# Antibody Fv design against NADH dehydrogenase subunit E

Target, NADH dehydrogenase subunit E from Rhodobacterales: MKKIAFACAALGMTAACVMPPKDVTQQDLEQFDAAVASIGCDLVGESDYLPVELQTGLTREKLLEVASYKVSTDEAVSLENGGVRLVTGVCTPKEV

Starting Fv, numbered sequentially along each chain: VH: DVQLQESGPSLVKPSQTLSLTCSVTGDSIAYHFWSWIRKFPGNRLEYMGYVANSKSSAYNPSLKSRISITRDTSKNQYYLDLNSVTTEDTATYYCANLIKNYWGQGTLVTVSA VL: DIVLTQSPATLSVTPGNSVSLSCRASQSISNNLHWYQQKSHESPRLLIKYTSQSISGIPSRFSGSGSGTDFTLSINSVETEDFGMYFCQQPTLFLFTFGGGTKLEIK

Predicted starting complex, target first:
Amino acid sequence: MKKIAFACAALGMTAACVMPPKDVTQQDLEQFDAAVASIGCDLVGESDYLPVELQTGLTREKLLEVASYKVSTDEAVSLENGGVRLVTGVCTPKEV
Amino acid sequence: DVQLQESGPSLVKPSQTLSLTCSVTGDSIAYHFWSWIRKFPGNRLEYMGYVANSKSSAYNPSLKSRISITRDTSKNQYYLDLNSVTTEDTATYYCANLIKNYWGQGTLVTVSA
Amino acid sequence: DIVLTQSPATLSVTPGNSVSLSCRASQSISNNLHWYQQKSHESPRLLIKYTSQSISGIPSRFSGSGSGTDFTLSINSVETEDFGMYFCQQPTLFLFTFGGGTKLEIK
Repeated sequence: MKKIAFACAALGMTAACVMPPKDVTQQDLEQFDAAVASIGCDLVGESDYLPVELQTGLTREKLLEVASYKVSTDEAVSLENGGVRLVTGVCTPKEV
Repeated sequence: DVQLQESGPSLVKPSQTLSLTCSVTGDSIAYHFWSWIRKFPGNRLEYMGYVANSKSSAYNPSLKSRISITRDTSKNQYYLDLNSVTTEDTATYYCANLIKNYWGQGTLVTVSA
Repeated sequence: DIVLTQSPATLSVTPGNSVSLSCRASQSISNNLHWYQQKSHESPRLLIKYTSQSISGIPSRFSGSGSGTDFTLSINSVETEDFGMYFCQQPTLFLFTFGGGTKLEIK
């Protein structure tokens, strides 16, 4: 079991617990956030994924698993044309 | 082991809504992208879309006006609703998680008057 | 956005011969291309991931190559159980897409 904290309390008593992907470390999550923020918070196309992979050293497979986890925990949102947008940290929307 | 199982009607009349359920055991649907794919009689596969949570879904543009994919994490199920079906929607429907390589067995849905 | 074009649409082969199936992407997808097999009345089966990575339980006669926009699935010494549909699929952008498929049939 990774030392990644569970998000159970944030989802309330009746919601299913959200578990991080297997083999994803806290460092992987932090590197993902920093890399995506550095390119403008959106992962939409190949031109976005390549710099993130280069910065983090993550394989495409692990990067996709992290992105799906971030969406499931509401740290990122799906975009209509595909892709995801990080919405935490420096990527936090300025207005509600 | 992880299992995905489709359930729902095998026959739907034109103009009705096709509604299917995917029941997942052995893993939680609370994370990852959970998809619907269909195979037409001509053996062509079409990726229909996914749900990740109640606010995050995306759909094939060709279906965007008629499709909804939703989930219920308390039941560990996710759903397909396809509105205003025609005979062109006759296909075998699969639930799947393409990142984890999970596939259901598929369910044939025929749209016929 | 990303269109995958497979050729040929149908490939007739005598068992024991080798074949190559083509998939072309409308824009570069690096090595992000998977190959699936689908036999009648079965779910799609993942054969090759990320262009050339093997999958446990898949016969070694299946191999993949390519990069960027041009990808190939090779089947060395086709066996009778290999006949069916073959699809390429890309995992980029989370709106995954499939190619139109190649039907491999007995000659």

All structures and outcomes here were predicted rather than measured, and real binding may differ.

1. Light L93→N and F94→M changed CDR-L3, where L93 had touched target V44 and G45 and bonded backbone to backbone with G83, and F94 had rested against target L64, A67 and V84. The short version for this pair: worse predicted binding. No reliable pose emerged to show which mutation was responsible, and the starting design remained the baseline.

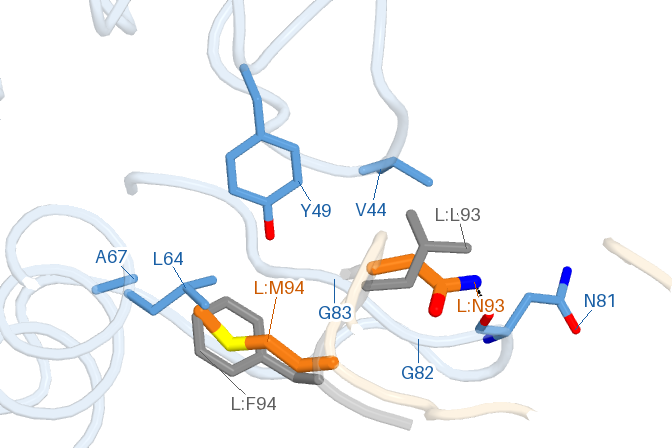
Light L93→N and F94→M near target V44, L64, A67 and G83, with old side chains gray, new ones orange and target residues blue. Only one of the repeated predictions is pictured each time, with dashes for its possible hydrogen bonds; some don't hold up in repeat predictions, and the text doesn't count them.

2. Heavy Y31→R replaced a CDR-H1 ring that had lain against target V18. The variant looked like a worse binder than the baseline in the prediction. Its placement was uncertain, but a long, charged side chain may have suited that nonpolar neighbor poorly.

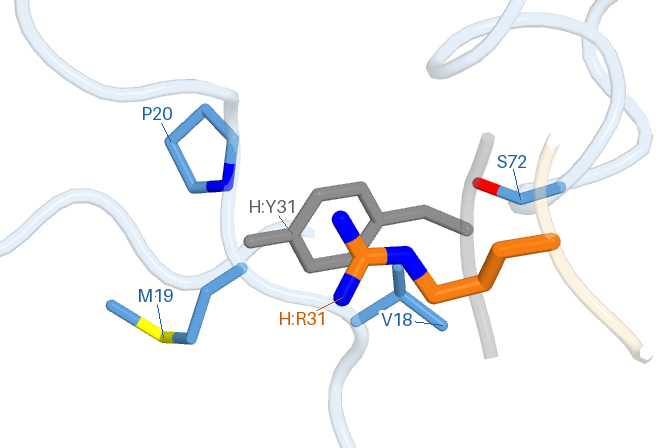
Heavy Y31→R near target V18, M19 and P20.

3. Light F94→L removed the ring that had met target L64, A67 and V84. Predicted binding roughly paralleled the baseline, which stood. Leucine lost those contacts but formed a backbone hydrogen bond with target G82, while heavy Y31 gained contacts with target M19, P21 and Y69. The gains and losses may have canceled.

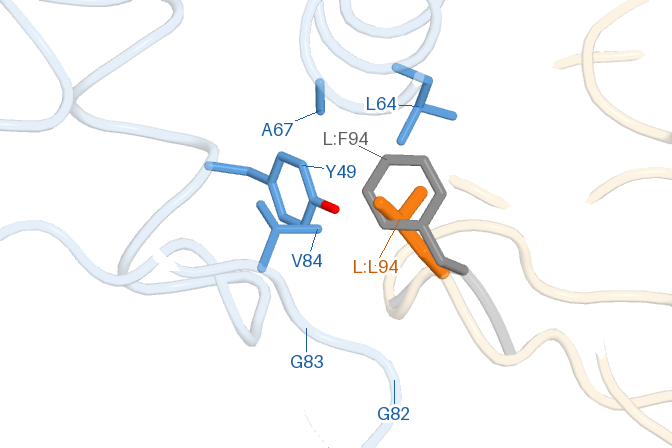
Light F94→L near target L64, A67, G82 and V84.

4. Heavy S28→V and F33→S altered CDR-H1, where S28 had made no lasting contact and F33 had leaned on target helix residues S68 and V71. The model suggested that the pair left predicted affinity far lower than before. Without a dependable pose, the loss could not be traced to either mutation, and both were dropped.

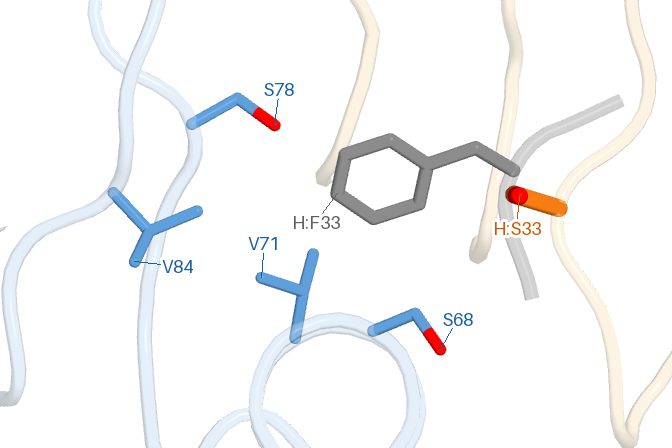
Heavy F33→S, overlaid on the earlier design's pose, near target S68 and V71.

5. Heavy H32→N in CDR-H1 came with light L95→Y in CDR-L3. The histidine had hydrogen-bonded to target S68, and the leucine had touched target G82. In short, binding was expected to be worse. The complex could not be modeled with confidence, though tyrosine may have been too bulky beside the target loop.

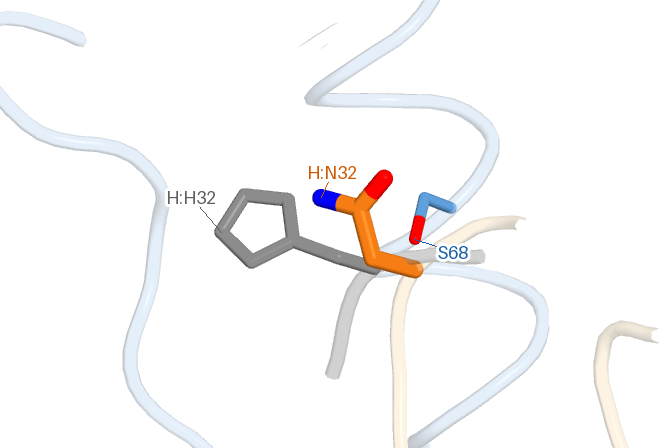
Heavy H32→N near target S68.

6. Heavy Y31→S and light P91→V replaced the tyrosine on target V18 and a CDR-L3 proline that had grazed target L64. This variant looked like a better binder in the prediction and became the baseline. Serine hydrogen-bonded to the target M19 backbone, while valine still only grazed L64. Heavy H32, light S30 and light F94 gained contacts with target S72, E46 and G82, respectively, and light T92 left target Y49. Either mutation may have let the loops settle differently.

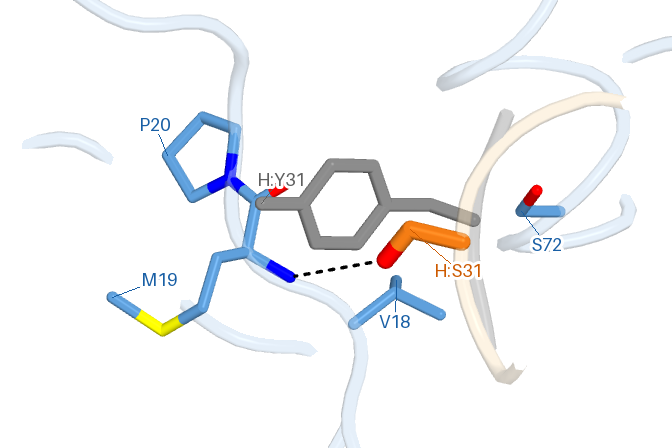
Heavy Y31→S near target V18, M19 and S72.

7. Light L93→N, now alone, replaced a leucine resting on target V44. Predicted binding far outperformed the baseline, and the mutation was kept. Asparagine hydrogen-bonded to the backbones of target V44 and N81 and lay against G82. Heavy S56 gained contacts with target S78, though light-chain contacts with target E46 and R60 were lost. The amide probably satisfied backbone groups that leucine's side chain could not. The loss in step 1 may thus have come from light F94→M or the earlier background.

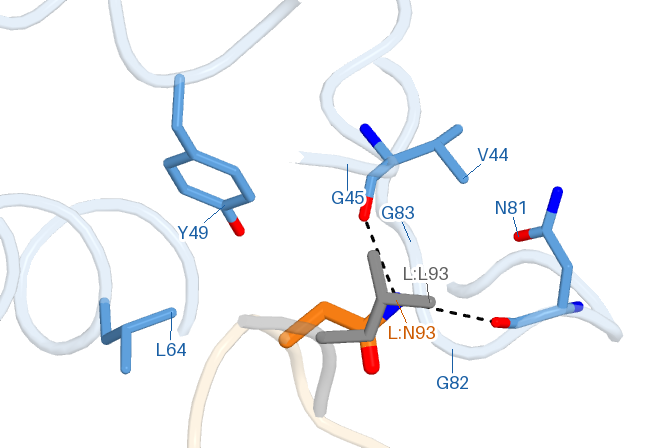
Light L93→N near target V44, N81 and G82.

8. Heavy S31→H and light N32→W enlarged a serine that now touched target V18 and a CDR-L1 asparagine that bonded to target E46 and touched R60. The model put expected affinity far lower than before. Histidine added target M19, and tryptophan added target Y49 and L64, but light N93 lost its bond to target V44. The extra bulk may have displaced more useful interactions.

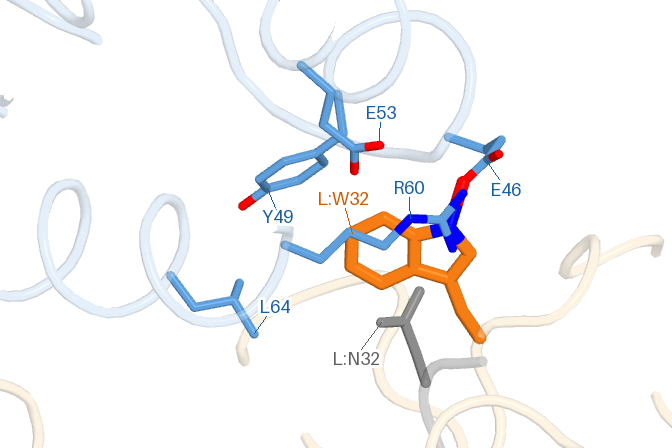
Light N32→W near target E46, Y49, R60 and L64.

9. Heavy S31→R and light N32→L changed the same residues, which had faced target V18, E46 and R60. The short version: binding was predicted to be weaker. Arginine stayed on target V18 and leucine on R60, but light positions 30 and 32 both lost hydrogen bonds to target E46. Depriving that carboxylate of partners was a plausible cost, although arginine may have contributed.

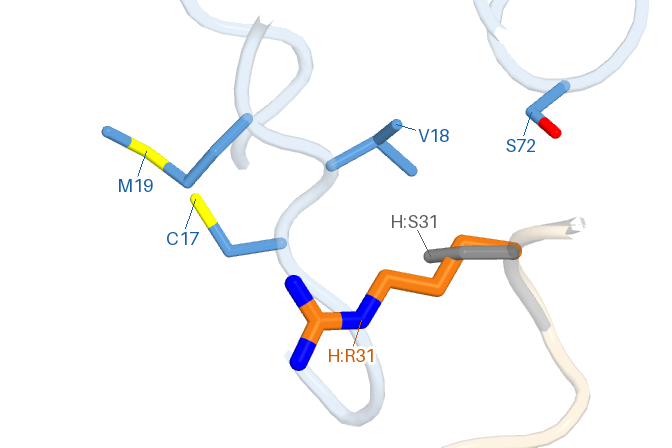
Heavy S31→R near target C17, V18 and M19.

10. Light F94→L was retried, with phenylalanine now touching target L64, A67, S68 and V84 and already bonded to the G82 backbone. The modeled variant looked like a worse binder than the baseline. Leucine kept only target L64 and the G82 bond, and heavy S56 lost target S78. Unlike in step 3, there was apparently no new bond to offset the lost packing.

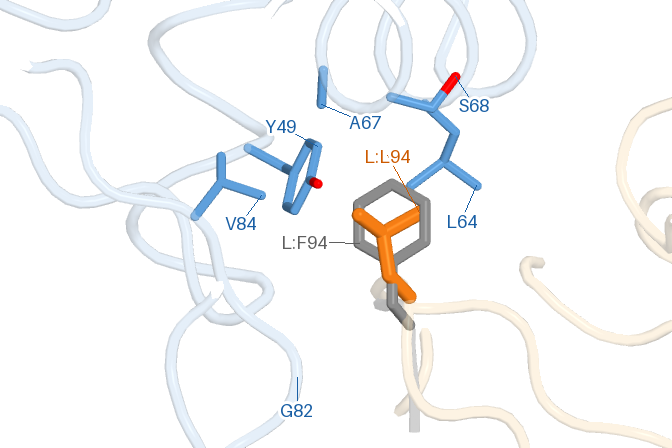
Light F94→L near target L64, A67, S68 and V84.

11. Heavy H32→K replaced a histidine whose backbone had bonded to target S72. The variant's predicted binding underperformed the baseline. Lysine only brushed target S68 and S72, so the bond seemed to have been lost for little return.

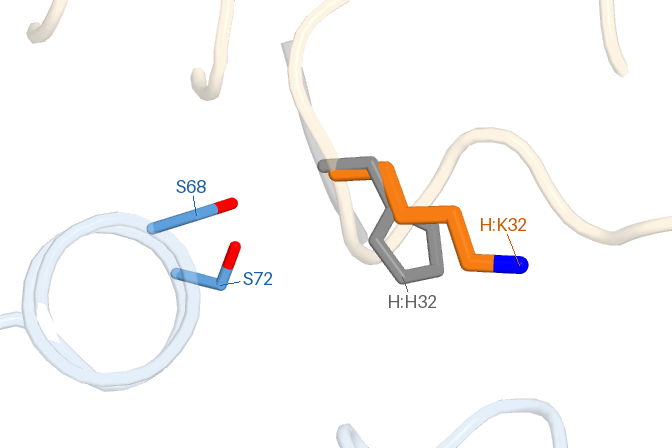
Heavy H32→K near target S68 and S72.

12. Heavy A30→T changed a CDR-H1 residue that had scarcely reached target S72. Computed affinity stayed about where it was, and alanine was retained. Threonine skimmed target C17, V18 and S72, probably too lightly to matter.

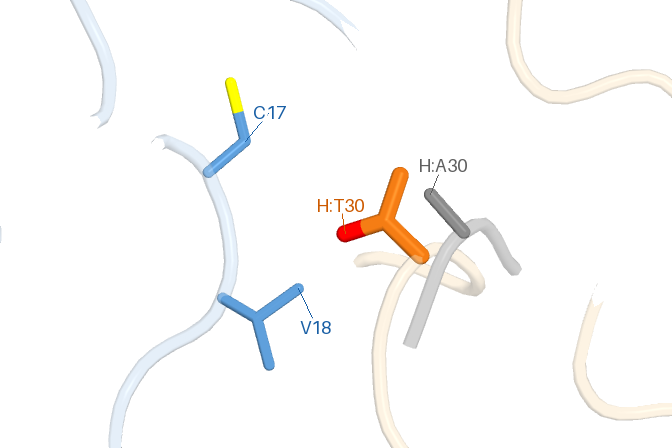
Heavy A30→T near target C17 and V18.

13. Heavy F33→A removed the ring on target S68 and V71, while light S54→L changed a CDR-L2 residue with no stable contact. In brief, predicted binding was about unchanged, and neither was kept. The new residues did not engage the target, but heavy H32 now lay against target S68 and V71, perhaps standing in for the ring.

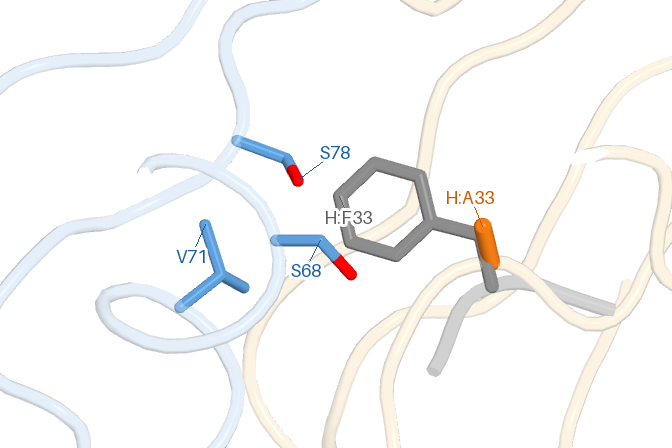
Heavy F33→A near target S68, V71 and S78.

14. Heavy H32→K and F33→A were combined, replacing the histidine bonded to target S72 and the ring on target S68 and V71. The variant looked like a stronger binder in the prediction and became the baseline. Lysine kept the backbone bond and reached target P21, while alanine made only glancing contact. Heavy A30, S31 and A52 gained packing on target V18, Y69 and V71, respectively, although some contacts with target S78 disappeared. Neither mutation had helped in steps 11 and 13, so removing the ring probably let the lysine-bearing loop seat differently.

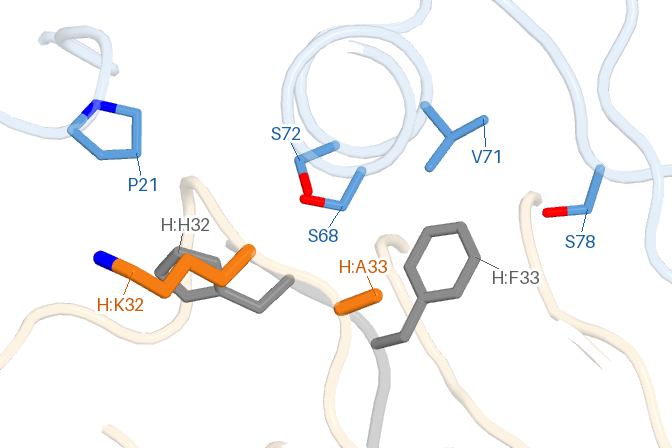
Heavy H32→K and F33→A near target P21, S68, V71 and S72.

15. Light F94→L again replaced the ring on target L64, A67, S68 and V84. Predicted binding outperformed the baseline, and the mutation was kept. Leucine gave up only target V84 and retained the G82 backbone bond, while light N93 gained target Y49. The altered heavy loop may have shifted the fit enough to suit a smaller side chain.

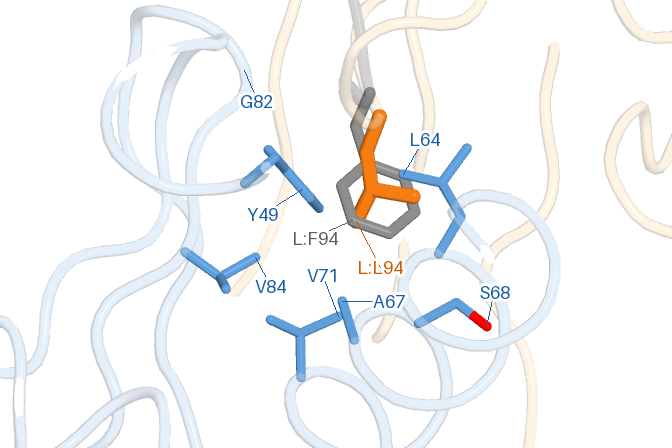
Light F94→L near target Y49, L64, A67, S68 and G82.

The best design carried heavy Y31→S, H32→K and F33→A with light P91→V, L93→N and F94→L. Its interface was modeled confidently, and it was predicted to bind far better than the start.

Final Fv: VH: DVQLQESGPSLVKPSQTLSLTCSVTGDSIASKAWSWIRKFPGNRLEYMGYVANSKSSAYNPSLKSRISITRDTSKNQYYLDLNSVTTEDTATYYCANLIKNYWGQGTLVTVSA VL: DIVLTQSPATLSVTPGNSVSLSCRASQSISNNLHWYQQKSHESPRLLIKYTSQSISGIPSRFSGSGSGTDFTLSINSVETEDFGMYFCQQVTNLLFTFGGGTKLEIK

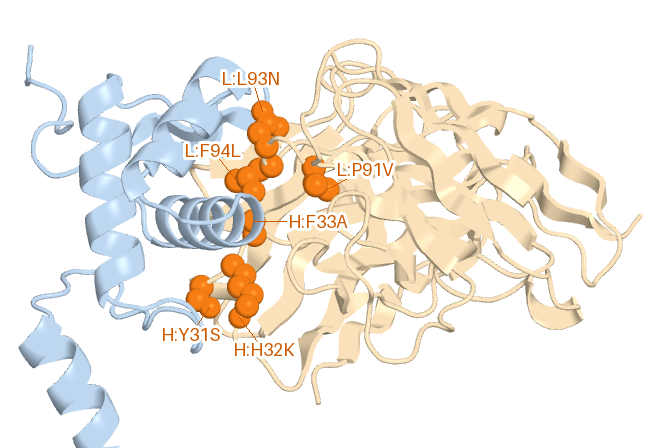
The final complex, with the target pale blue, the binder pale orange and the side chains that differ from the start as orange spheres.

The predictions favored a CDR-L3 that hydrogen-bonded to the target's loop backbones and packed against its helix. The clearest gain was asparagine at light 93, facing target V44, N81 and G82. Light 94 suited a hydrophobic residue against target L64 and A67, with leucine preferred to phenylalanine only after heavy K32 and A33 had been introduced together. Serine at heavy 31 was favored alongside valine at light 91, though their effects were never separated.

Unmutated residues also carried the modeled interface. Heavy Y50, N53, S56 and S57 hydrogen-bonded along target V71 to S78, and lysines formed salt bridges: heavy K64 with target E80, heavy K100 with target D23 and E65, and light K49 with target E61.

The predictions disfavored arginine at heavy 31, lysine at heavy 32 beside an intact F33, and the paired mutations that put tryptophan or leucine in place of the small, polar light N32 near target E46.